User: The target is a DUF488 domain-containing protein from Pseudomonadota: MIDTLYTTGGYGYSQNTFFDRLEANGVDALVDIRQRRGMRGRQYSFLNSTALQAELLGRGIAYLYLKELSPTTAVRDAQKRQDLSSGVAKRKREILSCEFIAAYSENVLVNLNPEDVWAKILSYKRPCFFCVEAAERACHRSLVTDWLTNYRQTPVIHIQGR
The starting binder is a nanobody: QVQLVESGGGSVQPGESLRLSCQASGRTVSELSVAWYRQAPGKQRELVARIKTGGSTEYGDSAWGRFTISRDNTRNTVYLQMTSLNVEDTAVYYCNGHGFMIGGRWYLAEYWGRGTQVTVSS

The predicted pose of the binder on its target:
Amino acid sequence: MIDTLYTTGGYGYSQNTFFDRLEANGVDALVDIRQRRGMRGRQYSFLNSTALQAELLGRGIAYLYLKELSPTTAVRDAQKRQDLSSGVAKRKREILSCEFIAAYSENVLVNLNPEDVWAKILSYKRPCFFCVEAAERACHRSLVTDWLTNYRQTPVIHIQGR
Amino acid sequence: QVQLVESGGGSVQPGESLRLSCQASGRTVSELSVAWYRQAPGKQRELVARIKTGGSTEYGDSAWGRFTISRDNTRNTVYLQMTSLNVEDTAVYYCNGHGFMIGGRWYLAEYWGRGTQVTVSS
Repeated sequence: MIDTLYTTGGYGYSQNTFFDRLEANGVDALVDIRQRRGMRGRQYSFLNSTALQAELLGRGIAYLYLKELSPTTAVRDAQKRQDLSSGVAKRKREILSCEFIAAYSENVLVNLNPEDVWAKILSYKRPCFFCVEAAERACHRSLVTDWLTNYRQTPVIHIQGR
Repeated sequence: QVQLVESGGGSVQPGESLRLSCQASGRTVSELSVAWYRQAPGKQRELVARIKTGGSTEYGDSAWGRFTISRDNTRNTVYLQMTSLNVEDTAVYYCNGHGFMIGGRWYLAEYWGRGTQVTVSS
């Protein structure tokens, strides 16, 4: 029985602080909604799919991959063009572009039924939606929780770095 | 056009309460997703609370359980009721609004207030 939806980013965390914050909030499932689950370099290698799943298992946190909630390549390209034109690096982005929001809604969410997504997370008490951007408004995780809570009102808590 | 003006900041002792106000002009607050953010010196700006156009609320994990966001449409104002304040709550608190632009459902329109200082010290 779900009592709260959580979100988290990845940028700005160390490995220990990322997982410690999940535990401190009582998160019992991490719902990965990334299109690609690999990270370049050592700084965020703990977010690579294999490493992430291993650490979650060791902490008793379930892992779900809901790729159907990930942005398509065209949707991601819209955000990339906006980032380049404004001079903002992906890791520093604070808000999604209007083009991304429209494209994600029209190409991803319109094709999904929120009841089906709720059914996949229903066995968890505090599922947490994950994508890498530091700010909750900088990635689609906030669009997912808006979409879900518009269907069924549920408290949302955003876990924030530091 | 749209303006957001914060008030209610000040100095308080740990354990005390404070209510911040964000008054909107140029648009009704029910048409905006209104949030409180805060930024302490040397730290990143973080979400405190948000009230969306439909009335549902969201919280940052540091505020959950202690702070309450609410909206008064007749005063065109969003409030942040803060209780059980501690020194880590010392920050500038900013009101933020997101609105859809005319002709679409876009989050392009973003409005920030100038901020109000909250200081918690013994």
Where do they meet?

Expert: The target site includes a strand (Val156 to His158), helix residues such as Arg21, Cys98 and Asp146, and loop residues such as Ile95, Glu136 and Arg137. The nanobody meets it with CDR2, CDR3 and part of its framework. Numbering runs sequentially along each chain, without an antibody scheme. All structures and binding effects here are computed, and none has been checked by experiment.

User: What does Tyr107→Phe do in the binder's CDR3, where the tyrosine only grazes target Cys98?

Expert: Predicted affinity is about the same, and the substitution is not kept. Phenylalanine also grazes Cys98, so the hydroxyl seems dispensable. Elsewhere, binder Tyr37 and Asn96 lose contacts with target Arg137, and binder Leu108 leaves Cys98.

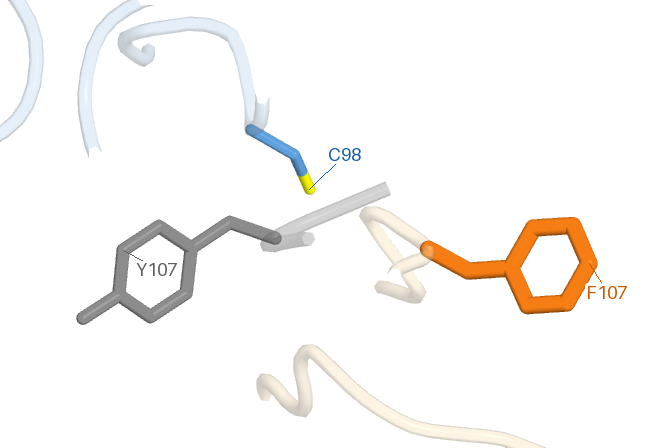
Tyr107→Phe near target Cys98, with the old binder overlaid on the new pose, the old side chain gray, the new one orange and target residues blue. Dashes in these pictures mark polar contacts in a single prediction; a bond that most other predictions lack is treated as absent in the text.

User: Binder Lys52, in CDR2, forms a salt bridge with target Asp146. What about Lys52→Arg?

Expert: Predicted affinity is lower. The candidate has no reliable placement on the target, so its contacts are unknown. The charge is preserved, which suggests that arginine's broader tip fits less well.

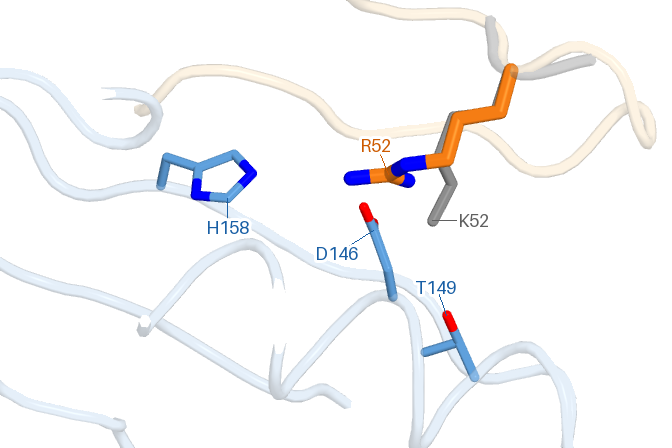
Lys52→Arg overlaid on the earlier pose, with target Asp146, Thr149 and His158.

User: And Arg50→His with Tyr107→Phe? Binder Arg50, in CDR2, pairs with target Glu136 and lies against the like-charged Arg137, while Tyr107 brushes Cys98.

Expert: This candidate has lower predicted affinity and an uncertain pose. Tyr107→Phe alone is neutral, so suspicion falls on position 50. Histidine is shorter and mostly uncharged, and probably cannot sustain the salt bridge.

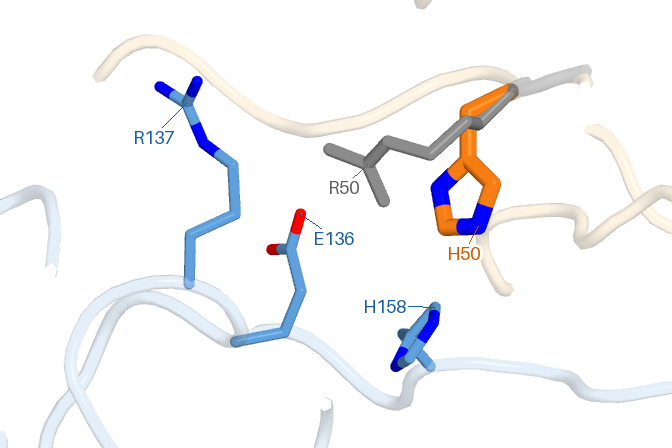
Arg50→His overlaid on the earlier pose, with target Glu136, Arg137 and His158.

User: How do Thr28→Pro in CDR1 and Trp106→Tyr in CDR3 fare? Neither original residue touches the target consistently.

Expert: Together they give lower predicted affinity, with no dependable binding position. The contacts don't explain this, and either substitution could be responsible.

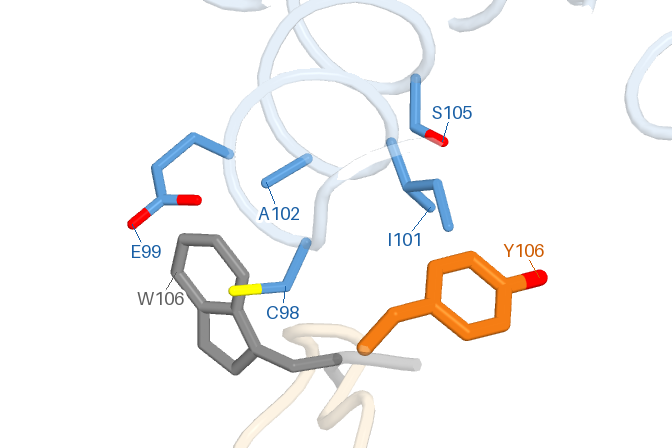
Trp106→Tyr with target Cys98, Glu99, Ile101, Ala102 and Ser105.

User: What about Arg50→Tyr with Tyr107→Phe, replacing the binder's partner for target Glu136 and its light touch on Cys98?

Expert: Predicted affinity comes out lower, and the pose is unresolved. Tyrosine can hydrogen-bond but has no positive charge. As with histidine, losing the pairing with Glu136 plausibly outweighs any relief from repulsion by target Arg137.

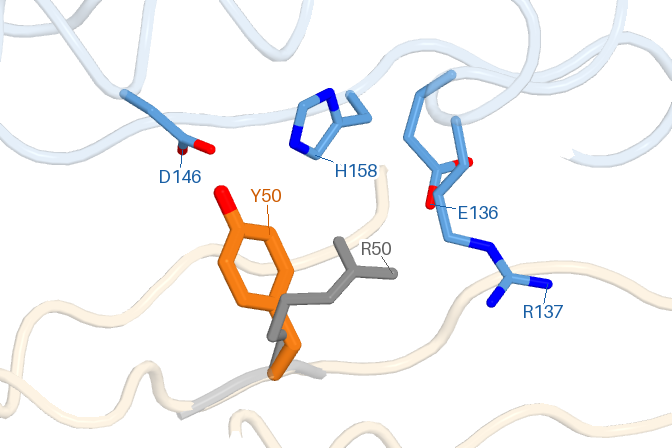
Arg50→Tyr overlaid on the earlier pose, with target Glu136, Arg137, Asp146 and His158.

User: Suppose the binder takes Tyr107→Leu alone, at the fringe of target Cys98.

Expert: The result is lower predicted affinity, without a trustworthy pose. Such a faint contact hardly explains that. Since phenylalanine is tolerated, the flat aromatic ring may help CDR3 hold its shape.

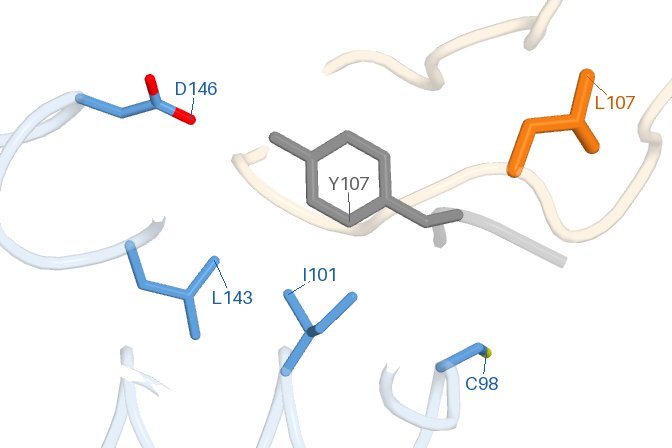
Tyr107→Leu with target Cys98, Ile101, Leu143 and Asp146.

User: What happens with Lys52→Arg plus Asn96→Glu? Binder Lys52 pairs with target Asp146, and Asn96, in CDR3, hydrogen-bonds to target Arg137.

Expert: Predicted affinity is lower than for the best design so far, still the starting one, and the placement is doubtful. Glutamate could in principle attract Arg137, but Lys52→Arg is unfavorable by itself, so the glutamate cannot be judged.

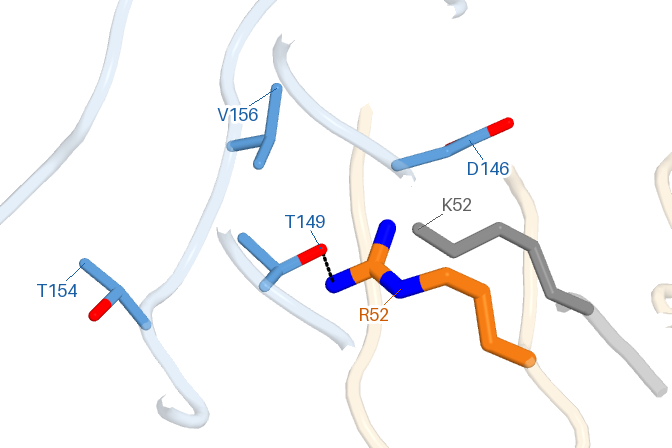
Lys52→Arg with target Asp146, Thr149, Thr154 and Val156.

User: And Tyr59→Asn with Tyr107→Leu? Binder Tyr59, in CDR2, hydrogen-bonds backbone to backbone with target Val156 and His158, and Tyr107 skims Cys98.

Expert: This pair yields lower predicted affinity and no clear pose. The leucine could account for that alone. Backbone bonds need no particular side chain, although asparagine might favor the extended strand shape less than tyrosine does.

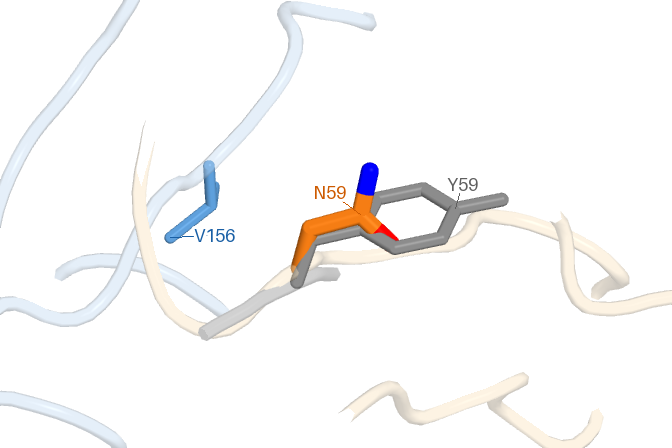
Tyr59→Asn overlaid on the earlier pose, with target Val156.

User: What if Tyr107→Gly removes the binder side chain that brushes target Cys98?

Expert: Predicted affinity is lower, and the binder's position is uncertain. Glycine gives up the ring and adds backbone flexibility, which fits the inference that an aromatic residue here supports the loop.

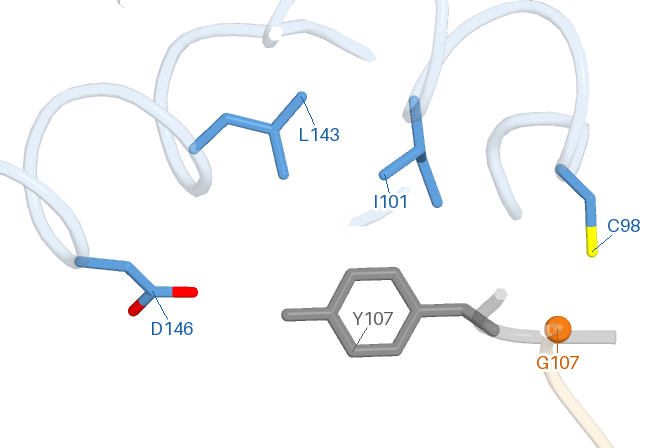
Tyr107→Gly overlaid on the earlier pose, with target Cys98, Ile101, Leu143 and Asp146.

User: How about Trp106→Phe with Tyr107→Met? Binder Trp106 has no lasting target contact, and its neighbor just reaches Cys98.

Expert: Lower affinity is predicted, with the pose left in doubt. Methionine is hydrophobic but lacks a ring, and phenylalanine is smaller than tryptophan. Either might unsettle CDR3, and their effects can't be separated.

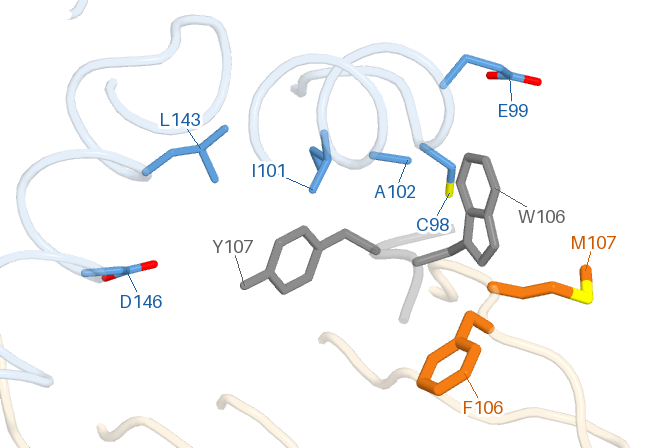
Trp106→Phe and Tyr107→Met overlaid on the earlier pose, with target Cys98, Glu99, Ile101, Ala102, Leu143 and Asp146.

User: What does Trp106→Asp do alone, given that this binder tryptophan has no regular partner on the target?

Expert: It leaves predicted affinity lower and the pose unreliable. No lost contact accounts for this. Every candidate that shrinks Trp106 fares worse, so its large ring may support the loop, though only this one tests the position alone.

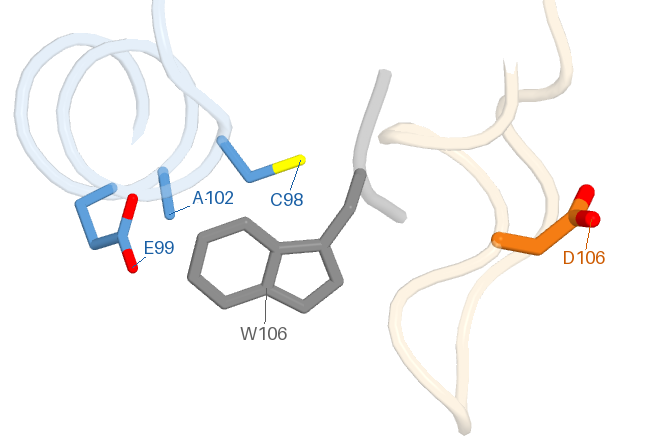
Trp106→Asp overlaid on the earlier pose, with target Cys98, Glu99 and Ala102.

User: Consider Glu58→Asp with Leu108→Ile. Binder Glu58, in CDR2, rests against target Val156 and His158, hydrogen-bonds to His158 and sits near the like-charged Asp146. Leu108, in CDR3, leans on target Cys98.

Expert: Predicted affinity is lower, and no convincing pose emerges. Both substitutions preserve chemistry but alter shape. Aspartate may fall short of His158, or isoleucine's branching near the backbone may disturb the packing.

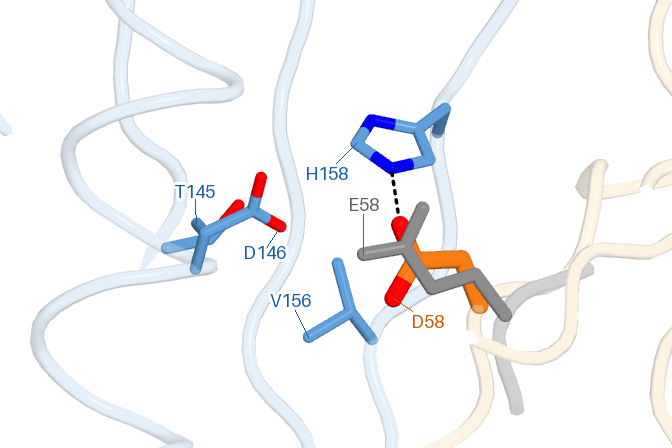
Glu58→Asp with target Thr145, Asp146, Val156 and His158.

User: What about Gly54→Ser in CDR2 with Phe100→Tyr in CDR3? Neither original residue keeps in contact with the target.

Expert: Predicted affinity is higher, and this becomes the best design so far. Binder Tyr100 now sits against target Cys98, while Ser54 makes no consistent contact. Binder His98 stops packing against target Arg137. The tyrosine's new contact is a plausible source of the gain, but the serine could contribute by restraining CDR2.

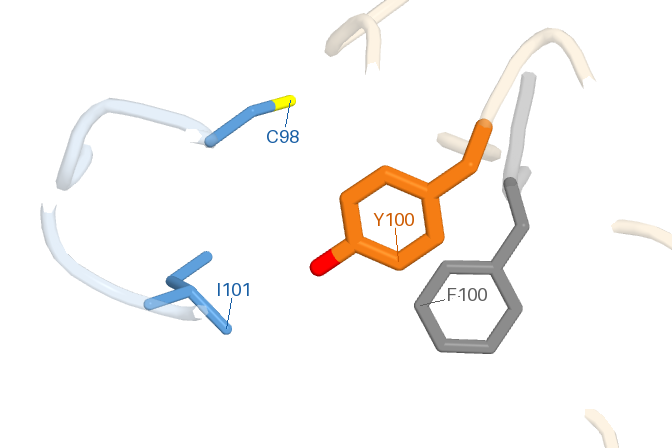
Phe100→Tyr with target Cys98 and Ile101.

User: On that design, what does His98→Tyr do? This CDR3 histidine hydrogen-bonds to target Arg137.

Expert: Predicted affinity is much higher, and the substitution is carried forward. The hydrogen bond goes, and binder Tyr98 instead nestles against target Ile95 and Arg137. The larger ring probably helps by covering the hydrophobic isoleucine, a good exchange for a polar contact that competes with water.

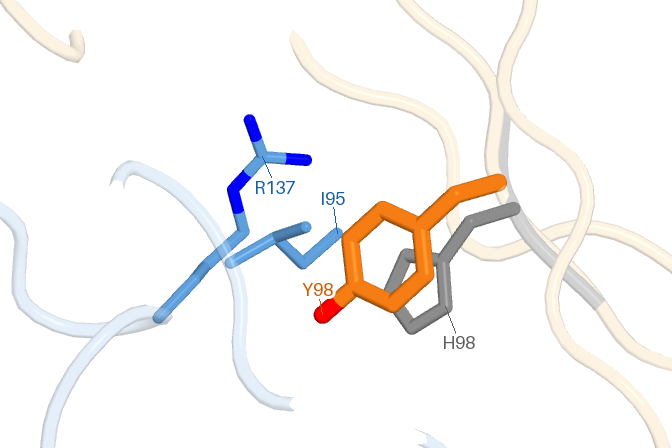
His98→Tyr with target Ile95 and Arg137.

User: And Thr57→Ser with Asn96→Asp? Binder Thr57, in CDR2, has no persistent target contact, and Asn96 hydrogen-bonds to target Arg137.

Expert: The pair gives higher predicted affinity, and both are kept. Binder Asp96 forms a salt bridge with Arg137, Ser57 stays uninvolved at the interface, and binder Arg50 no longer packs against Arg137. Aspartate adds a complementary charge with almost no change in shape. That is the likely explanation, though neither substitution is tested alone.

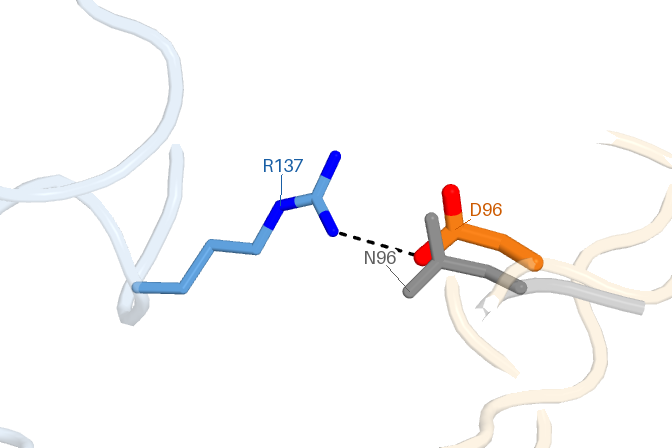
Asn96→Asp with target Arg137.

User: What about Lys52→Asp with Tyr59→Trp? Binder Lys52 lies against target Asp146 and forms a salt bridge with it, while Tyr59 bonds through its backbone to target Val156 and His158.

Expert: Predicted affinity is far lower, with no credible pose, so neither is kept. Aspartate would replace attraction to Asp146 with repulsion. Together with the arginine result, this suggests that both lysine's charge and its shape matter, though the bulky tryptophan may share the blame.

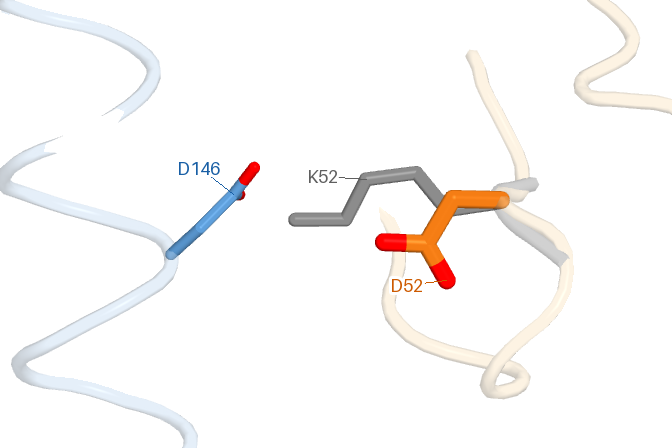
Lys52→Asp overlaid on the earlier pose, with target Asp146.

User: Which design is best overall?

Expert: The one carrying Gly54→Ser, Thr57→Ser, Asn96→Asp, His98→Tyr and Phe100→Tyr. Its predicted affinity is much higher than the starting design's, and its interface is modeled with confidence.

Its sequence is: QVQLVESGGGSVQPGESLRLSCQASGRTVSELSVAWYRQAPGKQRELVARIKTSGSSEYGDSAWGRFTISRDNTRNTVYLQMTSLNVEDTAVYYCDGYGYMIGGRWYLAEYWGRGTQVTVSS

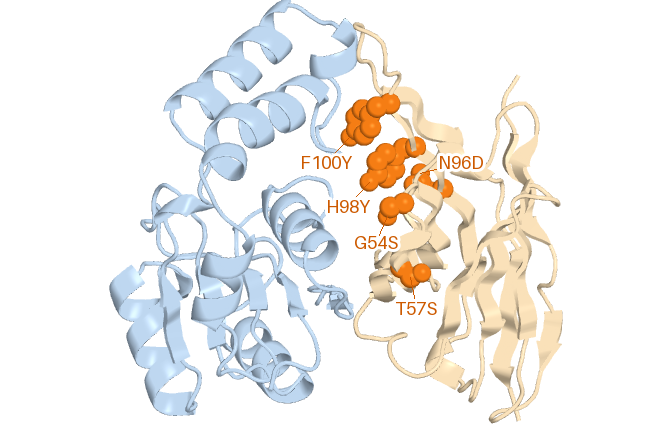
The whole final complex, with the target pale blue, the binder pale orange and side chains that differ from the start as orange spheres.

User: What does this target want from a binder?

Expert: The predictions favor aromatic and hydrophobic CDR3 side chains over the target's patch from Ile95 to Ile101. In the final model, binder Tyr98 and Leu108 cover Ile95, and Trp106 reaches Cys98. Binder Tyr100 rests on Cys98 and Ile101 and hydrogen-bonds to the backbone of target Leu96.

They also favor matched charges: binder Asp96 and Glu110 for target Arg137, Arg50 for target Glu136, and Lys52 for target Asp146. Along the target strand, binder Tyr59 and Asp61 supply backbone hydrogen bonds, and Asp61 also pairs with target Arg21. Binder Leu47, Glu58 and Trp64 pack against that strand, although of these only Glu58 is varied.

The predictions argue against removing the positive charge at binder position 50, replacing Lys52 even with arginine, shrinking Trp106 or giving up the aromatic ring at 107, even though that ring scarcely meets the target.